Side-chain changes in a minibinder for a putative enoyl-CoA hydratase/isomerase

The target was a putative enoyl-CoA hydratase/isomerase from Actinomycetes.

Target sequence: MADETEPVVCGVADGVATLELNRPAAGNALDLEVGQALEAALDEVGPDPAVRCVLLLGRGPMFCGGGDVASMAAAPDRRRFVRELADAAHRVVTRLDALDRPVVAGVQGAAAGAGLALTLSADVVVAGESARLLTAYAGIGLTPDCGTSWLLPRTVGLRRALDLALTGRVLTAREALDWGLVSRVCADDAVRADATALAQALAAGPATALGRTRRLLRDGYARSLPEQLDAEADTISRTSEGEEAAALIEAFLTRRR

Starting binder sequence: RRVRVRQGNYTFDADIEEGANGDPEVARLTRTPDDDPDDVGSYFAPLFLVDDDDDDYRTFEIPYYDNDDNEQILVIRLRR

Backbone model:
Amino acid sequence: MADETEPVVCGVADGVATLELNRPAAGNALDLEVGQALEAALDEVGPDPAVRCVLLLGRGPMFCGGGDVASMAAAPDRRRFVRELADAAHRVVTRLDALDRPVVAGVQGAAAGAGLALTLSADVVVAGESARLLTAYAGIGLTPDCGTSWLLPRTVGLRRALDLALTGRVLTAREALDWGLVSRVCADDAVRADATALAQALAAGPATALGRTRRLLRDGYARSLPEQLDAEADTISRTSEGEEAAALIEAFLTRRR
Amino acid sequence: RRVRVRQGNYTFDADIEEGANGDPEVARLTRTPDDDPDDVGSYFAPLFLVDDDDDDYRTFEIPYYDNDDNEQILVIRLRR
């Protein structure tokens, strides 16, 4: 049985590493404790060859309802505290970005602030029909962190990103689907099952090729077309010599015969 | 818009956030324990509409976990 006291519950089964936020009484807010636990879990699962897909979940009624605003208000040196909190969260975002495997997220309830940022760090997002997504930073006089100012416009386009970030607008799950912020919408009580099934399907696939595809797509916005074409040629040629590719190429050829 | 509710050993302040049409969508929920008022938690939680038939009010539910890991429901009413 998972340890109910851990801020993040981590387990690997059937090639899926599940990282579950486990502070539901605190709305799964990304405080220092949760951030450090996520960092440690990612350091463990990232190099693990048994891990073929990473799944992000949140226990309880919401995925991640934001950052640790109460601690910011209480801190004697707010600038220092907020910088330390951001740096801890950014170590998580960096590790999610660097994964060589696909990342699936199941999002129920709320994904706000840092919770929206974690959603943006995932590759495929399953949202509950009642899920709500918002940047939240402007409402407390702050600016985005956790990669939001980089990821959000790359996901929904600059004008939609500005609308969300400046007006404080709350997106419904349906709007988020229409805008490309989430990939799927399902019944609220099906989020965990549907996200798990998707992660299992990806874990059963060609993990090396999927992870490298993820890298190419996520890096492409920072490259010129010629640079991206060179990266593509290097990646496909290296991938073609691997055992997964050899087996799937052979299977394709025998099926056609 | 702000609603204060006392429930269990907590005082909740819910600051309502609206969608594009002014509909209540999310609350910024601040939870203050009665026996440890410095242990304040704040996070965004969804609003679940459960009664829209009253002429003057809409009733919403906000699920939350108490410190004993039991699921609870906070009920709020918002004037139209």

Every structure and outcome described here was computed, and none reflects a measured affinity.

The first round put tyrosine in place of the binder's Phe48, and the short version was likely better binding. Both rings lay against the target's Ser130, so the added hydroxyl had no obvious new partner. Elsewhere, the binder's Glu18 gained a backbone hydrogen bond with the target's Val170, although the link to the change was unclear. This variant became the reference, the design on which later changes were made and judged.

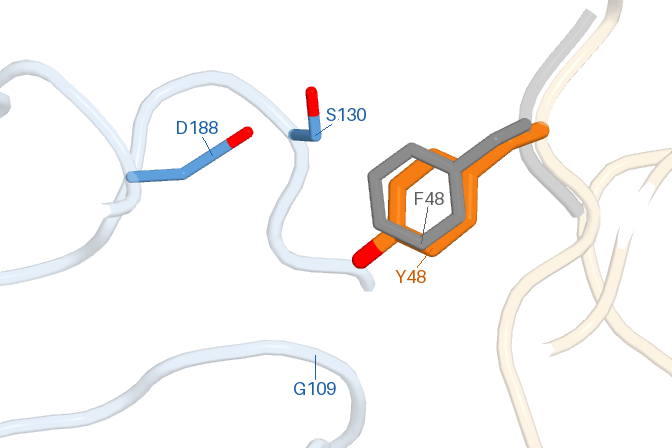
Tyrosine in place of binder Phe48 near target Gly109 and Ser130, with the old side chain gray, the new one orange and target residues blue. Here and below, any dashes link polar atoms that lie close in one sampled model; some don't hold up in repeat predictions, and the text doesn't count them.

Phenylalanine in place of the binder's Tyr43, with aspartate in place of Phe44, tended to leave predicted binding alone. Both sat in the fourth strand, and the ring at 43 kept its contacts. Asp44 preserved a backbone hydrogen bond to the target's Gly65 but no longer reached its Leu134 or Ala136. The binder's Glu17 and Arg28 picked up those residues, perhaps compensating. The reference stood.

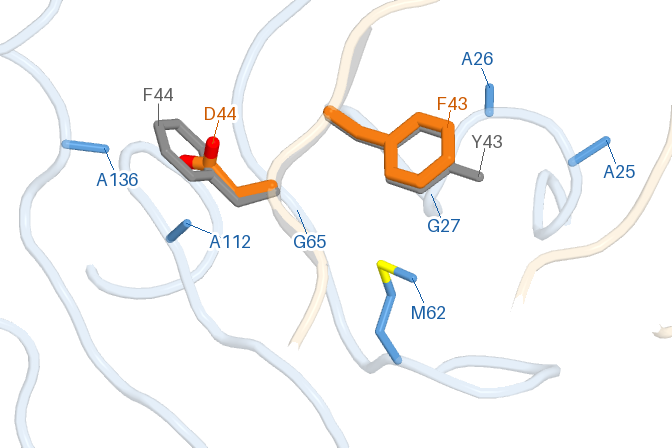
Phenylalanine and aspartate in place of binder Tyr43 and Phe44, near target Gly27, Met62, Gly65 and Ala112.

With leucine in place of the binder's Tyr48 and tyrosine in place of Asp69, the model indicated weaker binding than the reference. Leucine only grazed the target's Ser130, while Tyr69 traded a salt bridge with the target's Arg59 for contact with its Pro24. Either loss could have been responsible, and the pair was dropped.

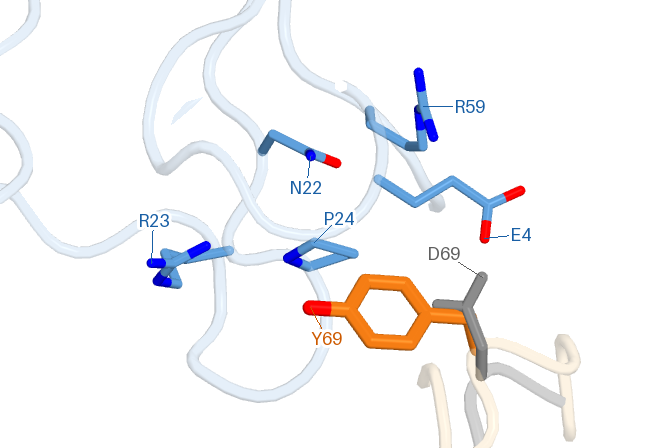
Tyrosine in place of binder Asp69, near target Pro24 and Arg59.

The variant with histidine in place of the binder's Ala20 and tyrosine in place of Ala45 showed unchanged predicted binding. His20, in a loop, stayed against the target's Arg169 and added a hydrogen bond to its Glu175. Tyr45 met the target's Met62, as alanine had. The binder's Tyr43 lost some packing and Glu18 its backbone bond, possibly cancelling the gain. Neither change was kept.

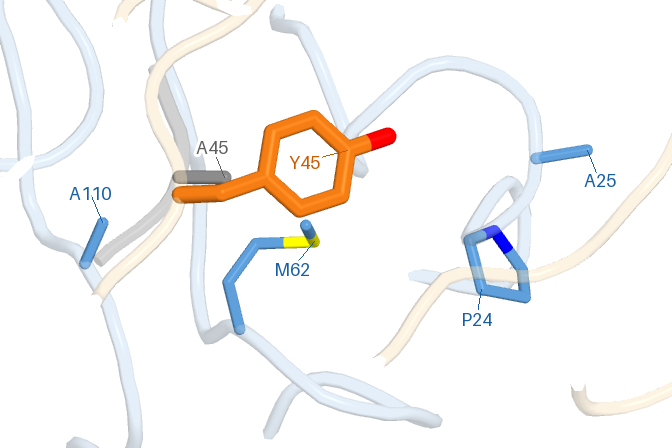
Tyrosine in place of binder Ala45, near target Met62 and Ala110.

For lysine in place of the binder's Glu25 and methionine in place of Glu71, the likely result was no change in binding. Lys25, in the third strand, gave up a salt bridge to the target's Arg132 but formed a backbone hydrogen bond to it and reached the target's Thr172. Met71 found the target's Pro61, where glutamate had no lasting contact. The exchange brought no net benefit, and the reference remained.

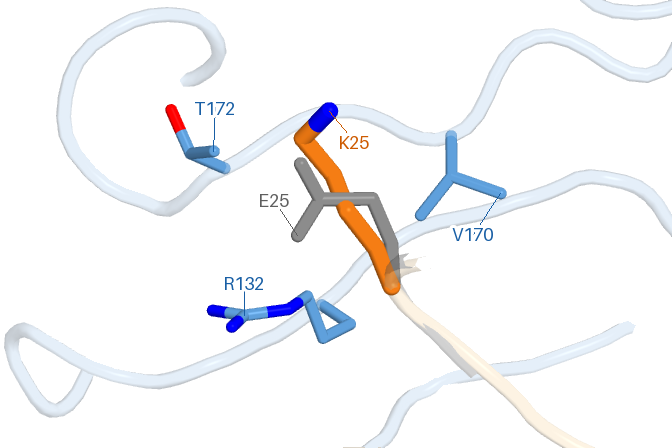
Lysine in place of binder Glu25, near target Arg132, Val170 and Thr172.

Glutamine in place of the binder's Glu71 tended to leave modelled binding as it was. Neither side chain touched the target consistently from this seventh-strand site, which probably explained why removing the charge mattered little. The change was not retained.

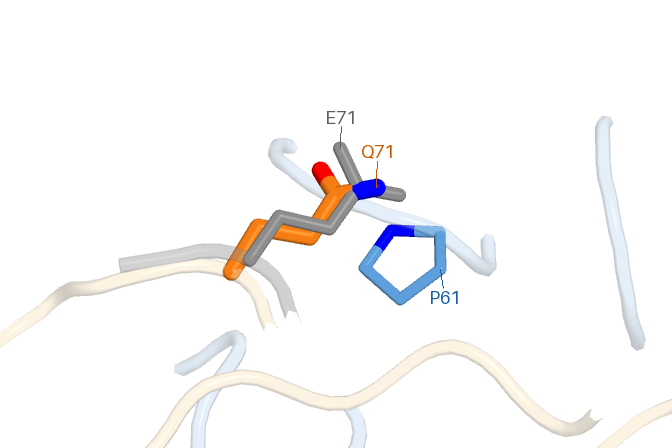
Glutamine in place of binder Glu71, near target Pro61.

Leucine in place of the binder's Arg31, with tyrosine in place of Asp69, was expected to bind more weakly than the reference. Leucine could not reproduce the arginine's hydrogen bond to the backbone of the target's Ala25. Tyr69 again forfeited the salt bridge to the target's Arg59, merely brushing other residues. Both changes removed polar pairings, so their costs could not be separated, and both were discarded.

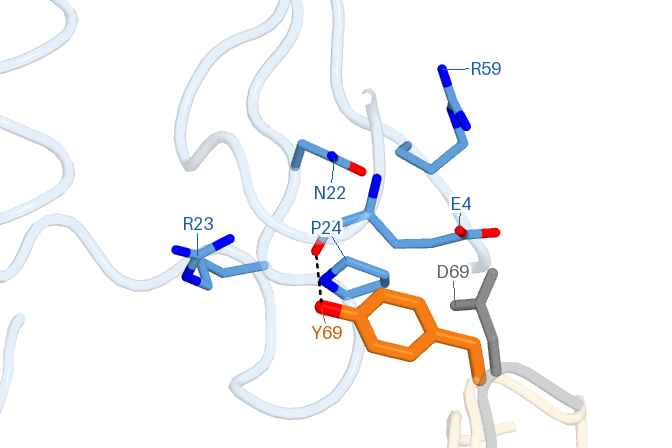
Tyrosine in place of binder Asp69, near target Asn22, Arg23 and Arg59.

The variant with proline in place of the binder's Tyr48 showed greatly reduced predicted binding and was set aside. Contact with the target's Ser130 vanished, and the binder's Glu18 and Tyr65 also lost interactions. Proline lacks a backbone amide hydrogen and fits poorly in most strands, so it may have disturbed the fifth strand as well as removing the aromatic ring.

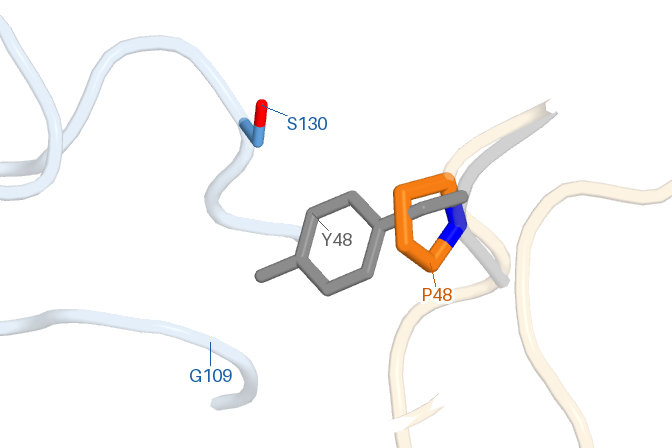
Proline in place of binder Tyr48, near target Gly109 and Ser130.

Lysine in place of the binder's Glu25, this time alone, likely made no difference to binding. The salt bridge with the target's Arg132 again gave way to a backbone hydrogen bond, and the binder's Tyr48 gained contacts with the target's Ser130 and Arg132. Tolerance of a charge reversal suggested that this salt bridge was replaceable. The reference kept its glutamate.

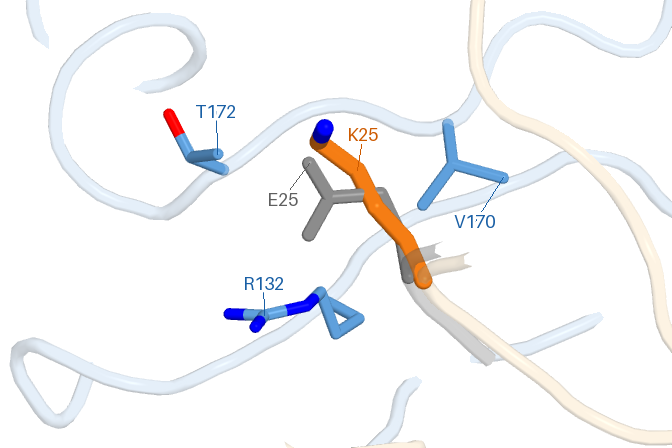
Lysine in place of binder Glu25, beside target Arg132, Val170 and Thr172.

Valine in place of the binder's Gly41 tended to improve predicted binding. Glycine had made no stable contact, whereas valine rested against the target's Ala26. Its branched side chain also suits a strand, so it may have steadied the fourth strand while adding nonpolar contact. This variant became the reference.

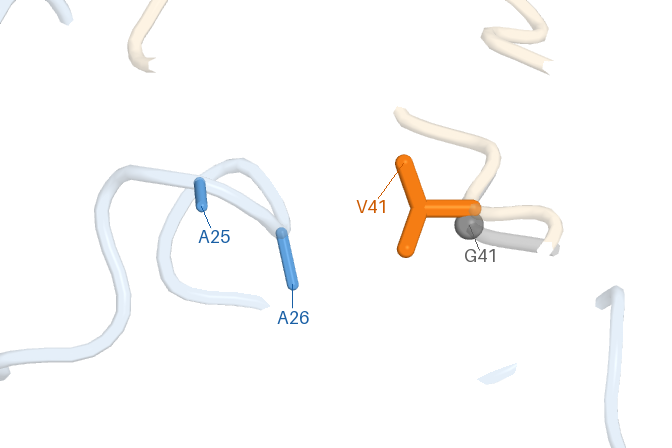
Valine in place of binder Gly41, near target Ala25 and Ala26.

Valine in place of the binder's Phe44, with glutamate in place of Asp69, was predicted to bind more strongly than the reference. Val44 kept the backbone bond to the target's Gly65 and the packing on its Ala112 and Leu134, losing only Ala136. Glu69 preserved the salt bridge to the target's Arg59. The binder's Glu25 and Leu47 gained backbone hydrogen bonds to the target's Arg132, and the binder's Arg28 reached the target's Ile140. The binder may have settled more closely, but neither change could be credited alone. Both entered the reference.

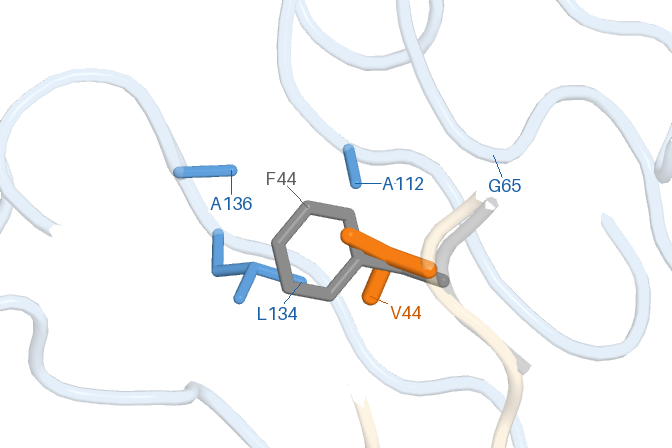
Valine in place of binder Phe44, near target Gly65, Ala112, Leu134 and Ala136.

The variant with phenylalanine in place of the binder's Tyr43 showed unchanged binding in the model. Either ring covered the target's Ala26, Gly27, Met62 and Gly65, implying that the hydroxyl contributed little. Glycines leave the backbone exposed, offering a surface on which a flat ring can lie. Tyrosine stayed in the reference.

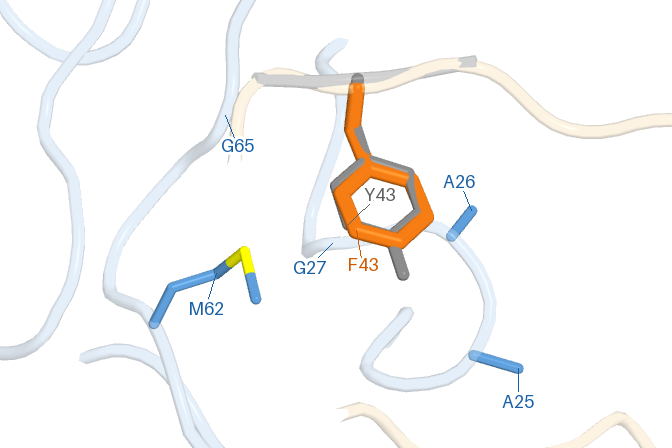
Phenylalanine in place of binder Tyr43, near target Ala26, Gly27, Met62 and Gly65.

For leucine in place of the binder's Tyr43 and tyrosine in place of Leu47, the forecast was much worse binding. Leu43 scarcely reached the patch the ring had covered, and Tyr47, in a loop, lost the backbone bond to the target's Arg132. The binder's Glu18, Ala20 and Glu25 lost interactions too, suggesting a broad shift of the interface. Neither change went forward.

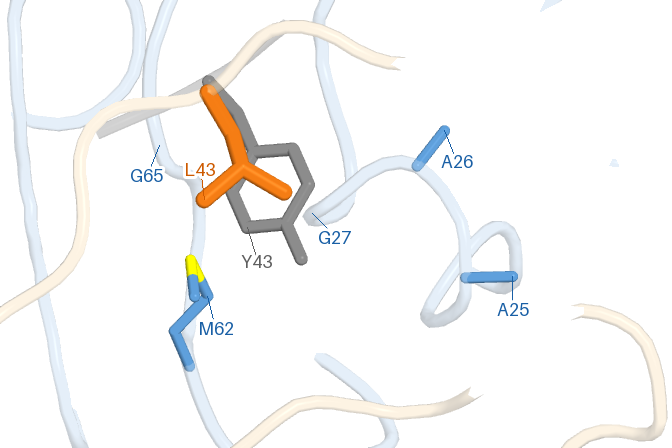
Leucine in place of binder Tyr43, near target Ala26, Gly27 and Met62.

Methionine in place of the binder's Tyr65 tended to leave computed binding alone. From the sixth strand it still contacted the target's Pro24, Ala25 and Pro61, though not Gly60. A flexible nonpolar chain apparently served this proline-rich surface about as well as a ring. The reference was unaltered.

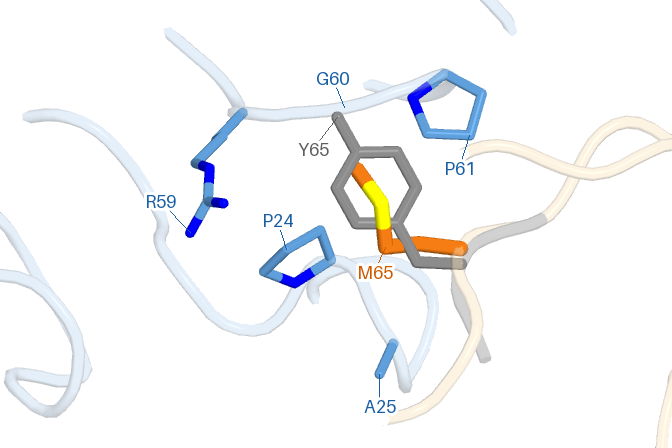
Methionine in place of binder Tyr65, near target Pro24, Ala25, Gly60 and Pro61.

Isoleucine in place of the binder's Val40, with leucine in place of Tyr43, was expected to give weaker binding than the reference. Either loop residue at 40 only skimmed the target's Ala70. Leu43 missed the target's Gly65, and the backbone bonds from the binder's Glu25 and Leu47 to the target's Arg132 disappeared. Loss of the ring was the likelier cause, although it was not tested alone. The pair was dropped.

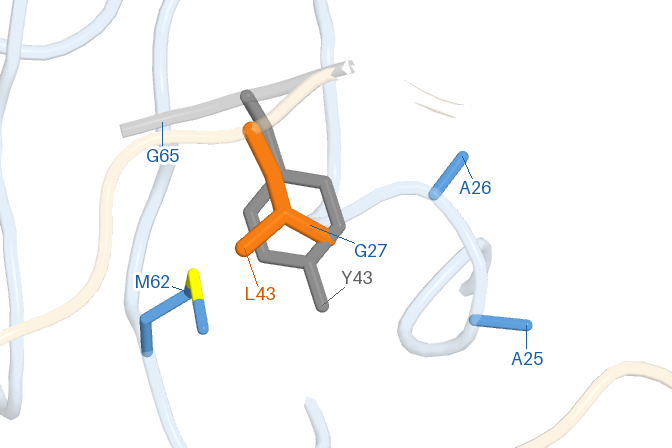
Leucine in place of binder Tyr43, beside target Ala26, Gly27, Met62 and Gly65.

The variant with threonine in place of the binder's Val26 showed unchanged predicted binding. Similar in shape but more polar, threonine kept the third strand against the target's Arg132 and Val170. It let go of the target's Leu134, which the binder's Glu17 took up, perhaps balancing the loss. The change was not adopted.

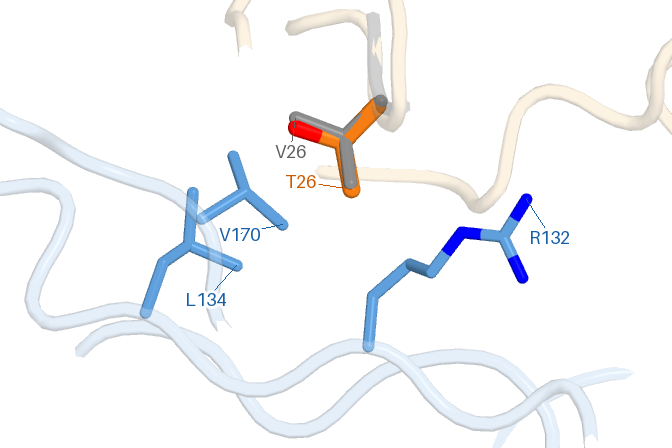
Threonine in place of binder Val26, near target Arg132, Leu134 and Val170.

Leucine in place of the binder's Glu17, with arginine in place of Glu25, likely left binding the same. Leu17, in the second strand, made only marginal contact with the target's Leu134. Arg25 exchanged the salt bridge with the target's Arg132 for one with its Glu175 and hydrogen bonded to the backbone of its Val170. With partners of both signs nearby, either charge appeared acceptable. The reference stood.

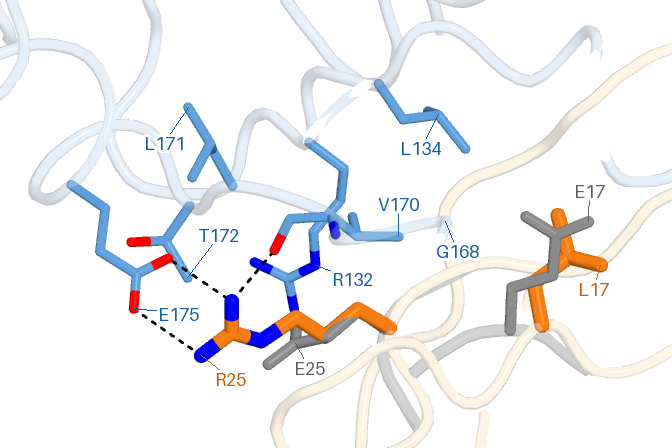
Leucine and arginine in place of binder Glu17 and Glu25, near target Arg132, Leu134, Val170 and Glu175.

Phenylalanine in place of the binder's Glu17, with alanine in place of Val26, tended to improve predicted binding. Phe17 lay against the target's Leu134, Ala136 and Val170, a nonpolar patch that glutamate had hardly reached. The binder's Ala26 kept contact with the target's Leu134 and Val170 but left its Arg132. The smaller residue may have made room for the ring, though neither change was isolated. Both were kept.

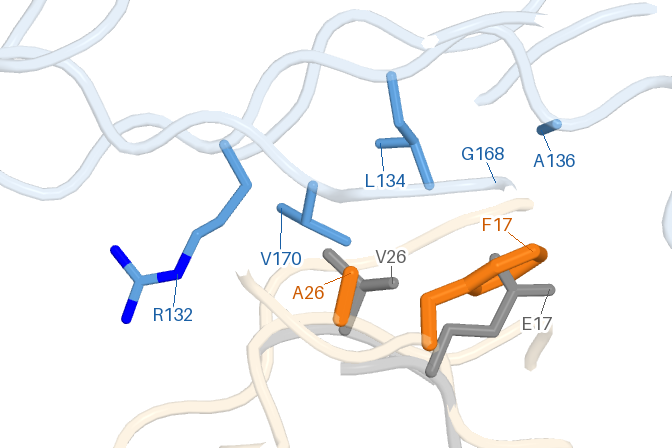
Phenylalanine and alanine in place of binder Glu17 and Val26, near target Leu134, Ala136 and Val170.

This variant was the best overall, with a confidently modelled interface and far better predicted binding than the start. It carried Phe17, Ala26, Val41, Val44, Tyr48 and Glu69.

Final binder sequence: RRVRVRQGNYTFDADIFEGANGDPEAARLTRTPDDDPDDVVSYVAPLYLVDDDDDDYRTFEIPYYDNDENEQILVIRLRR

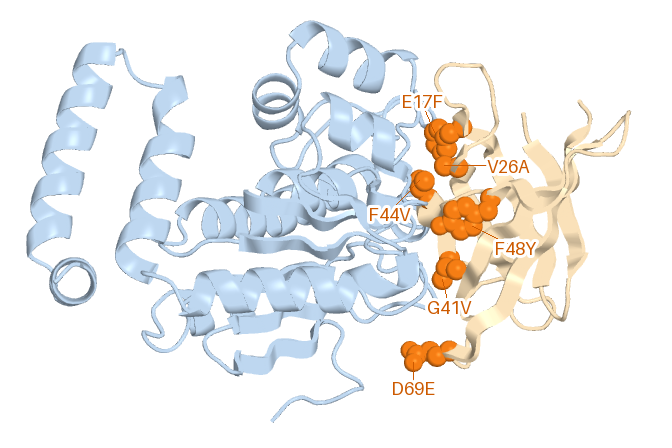
The final complex, with the target pale blue, the binder pale orange and side chains that differ from the start as orange spheres.

The predictions favored a binder centered on its fourth strand, with valine at 41 against the target's Ala26, an aromatic ring at 43 over the target's Gly27, Met62 and Gly65, and a backbone bond from 44 to that Gly65, where valine sufficed. They favored tyrosine at binder position 48 beside the target's Ser130, and phenylalanine at 17 paired with alanine at 26 over the target's Leu134 and Val170. The best design also held an acid at 69 facing the target's Arg59, arginine at 31 bonded to the target's Ala25, and backbone bonds to the target's Arg132 and Val170. Binder position 65 accepted tyrosine or methionine, 25 accepted either charge, and 71 mattered little. The predictions argued most clearly against proline at 48 and, from paired changes only, against leucine at 31, 43 or 48 and tyrosine at 47 or 69.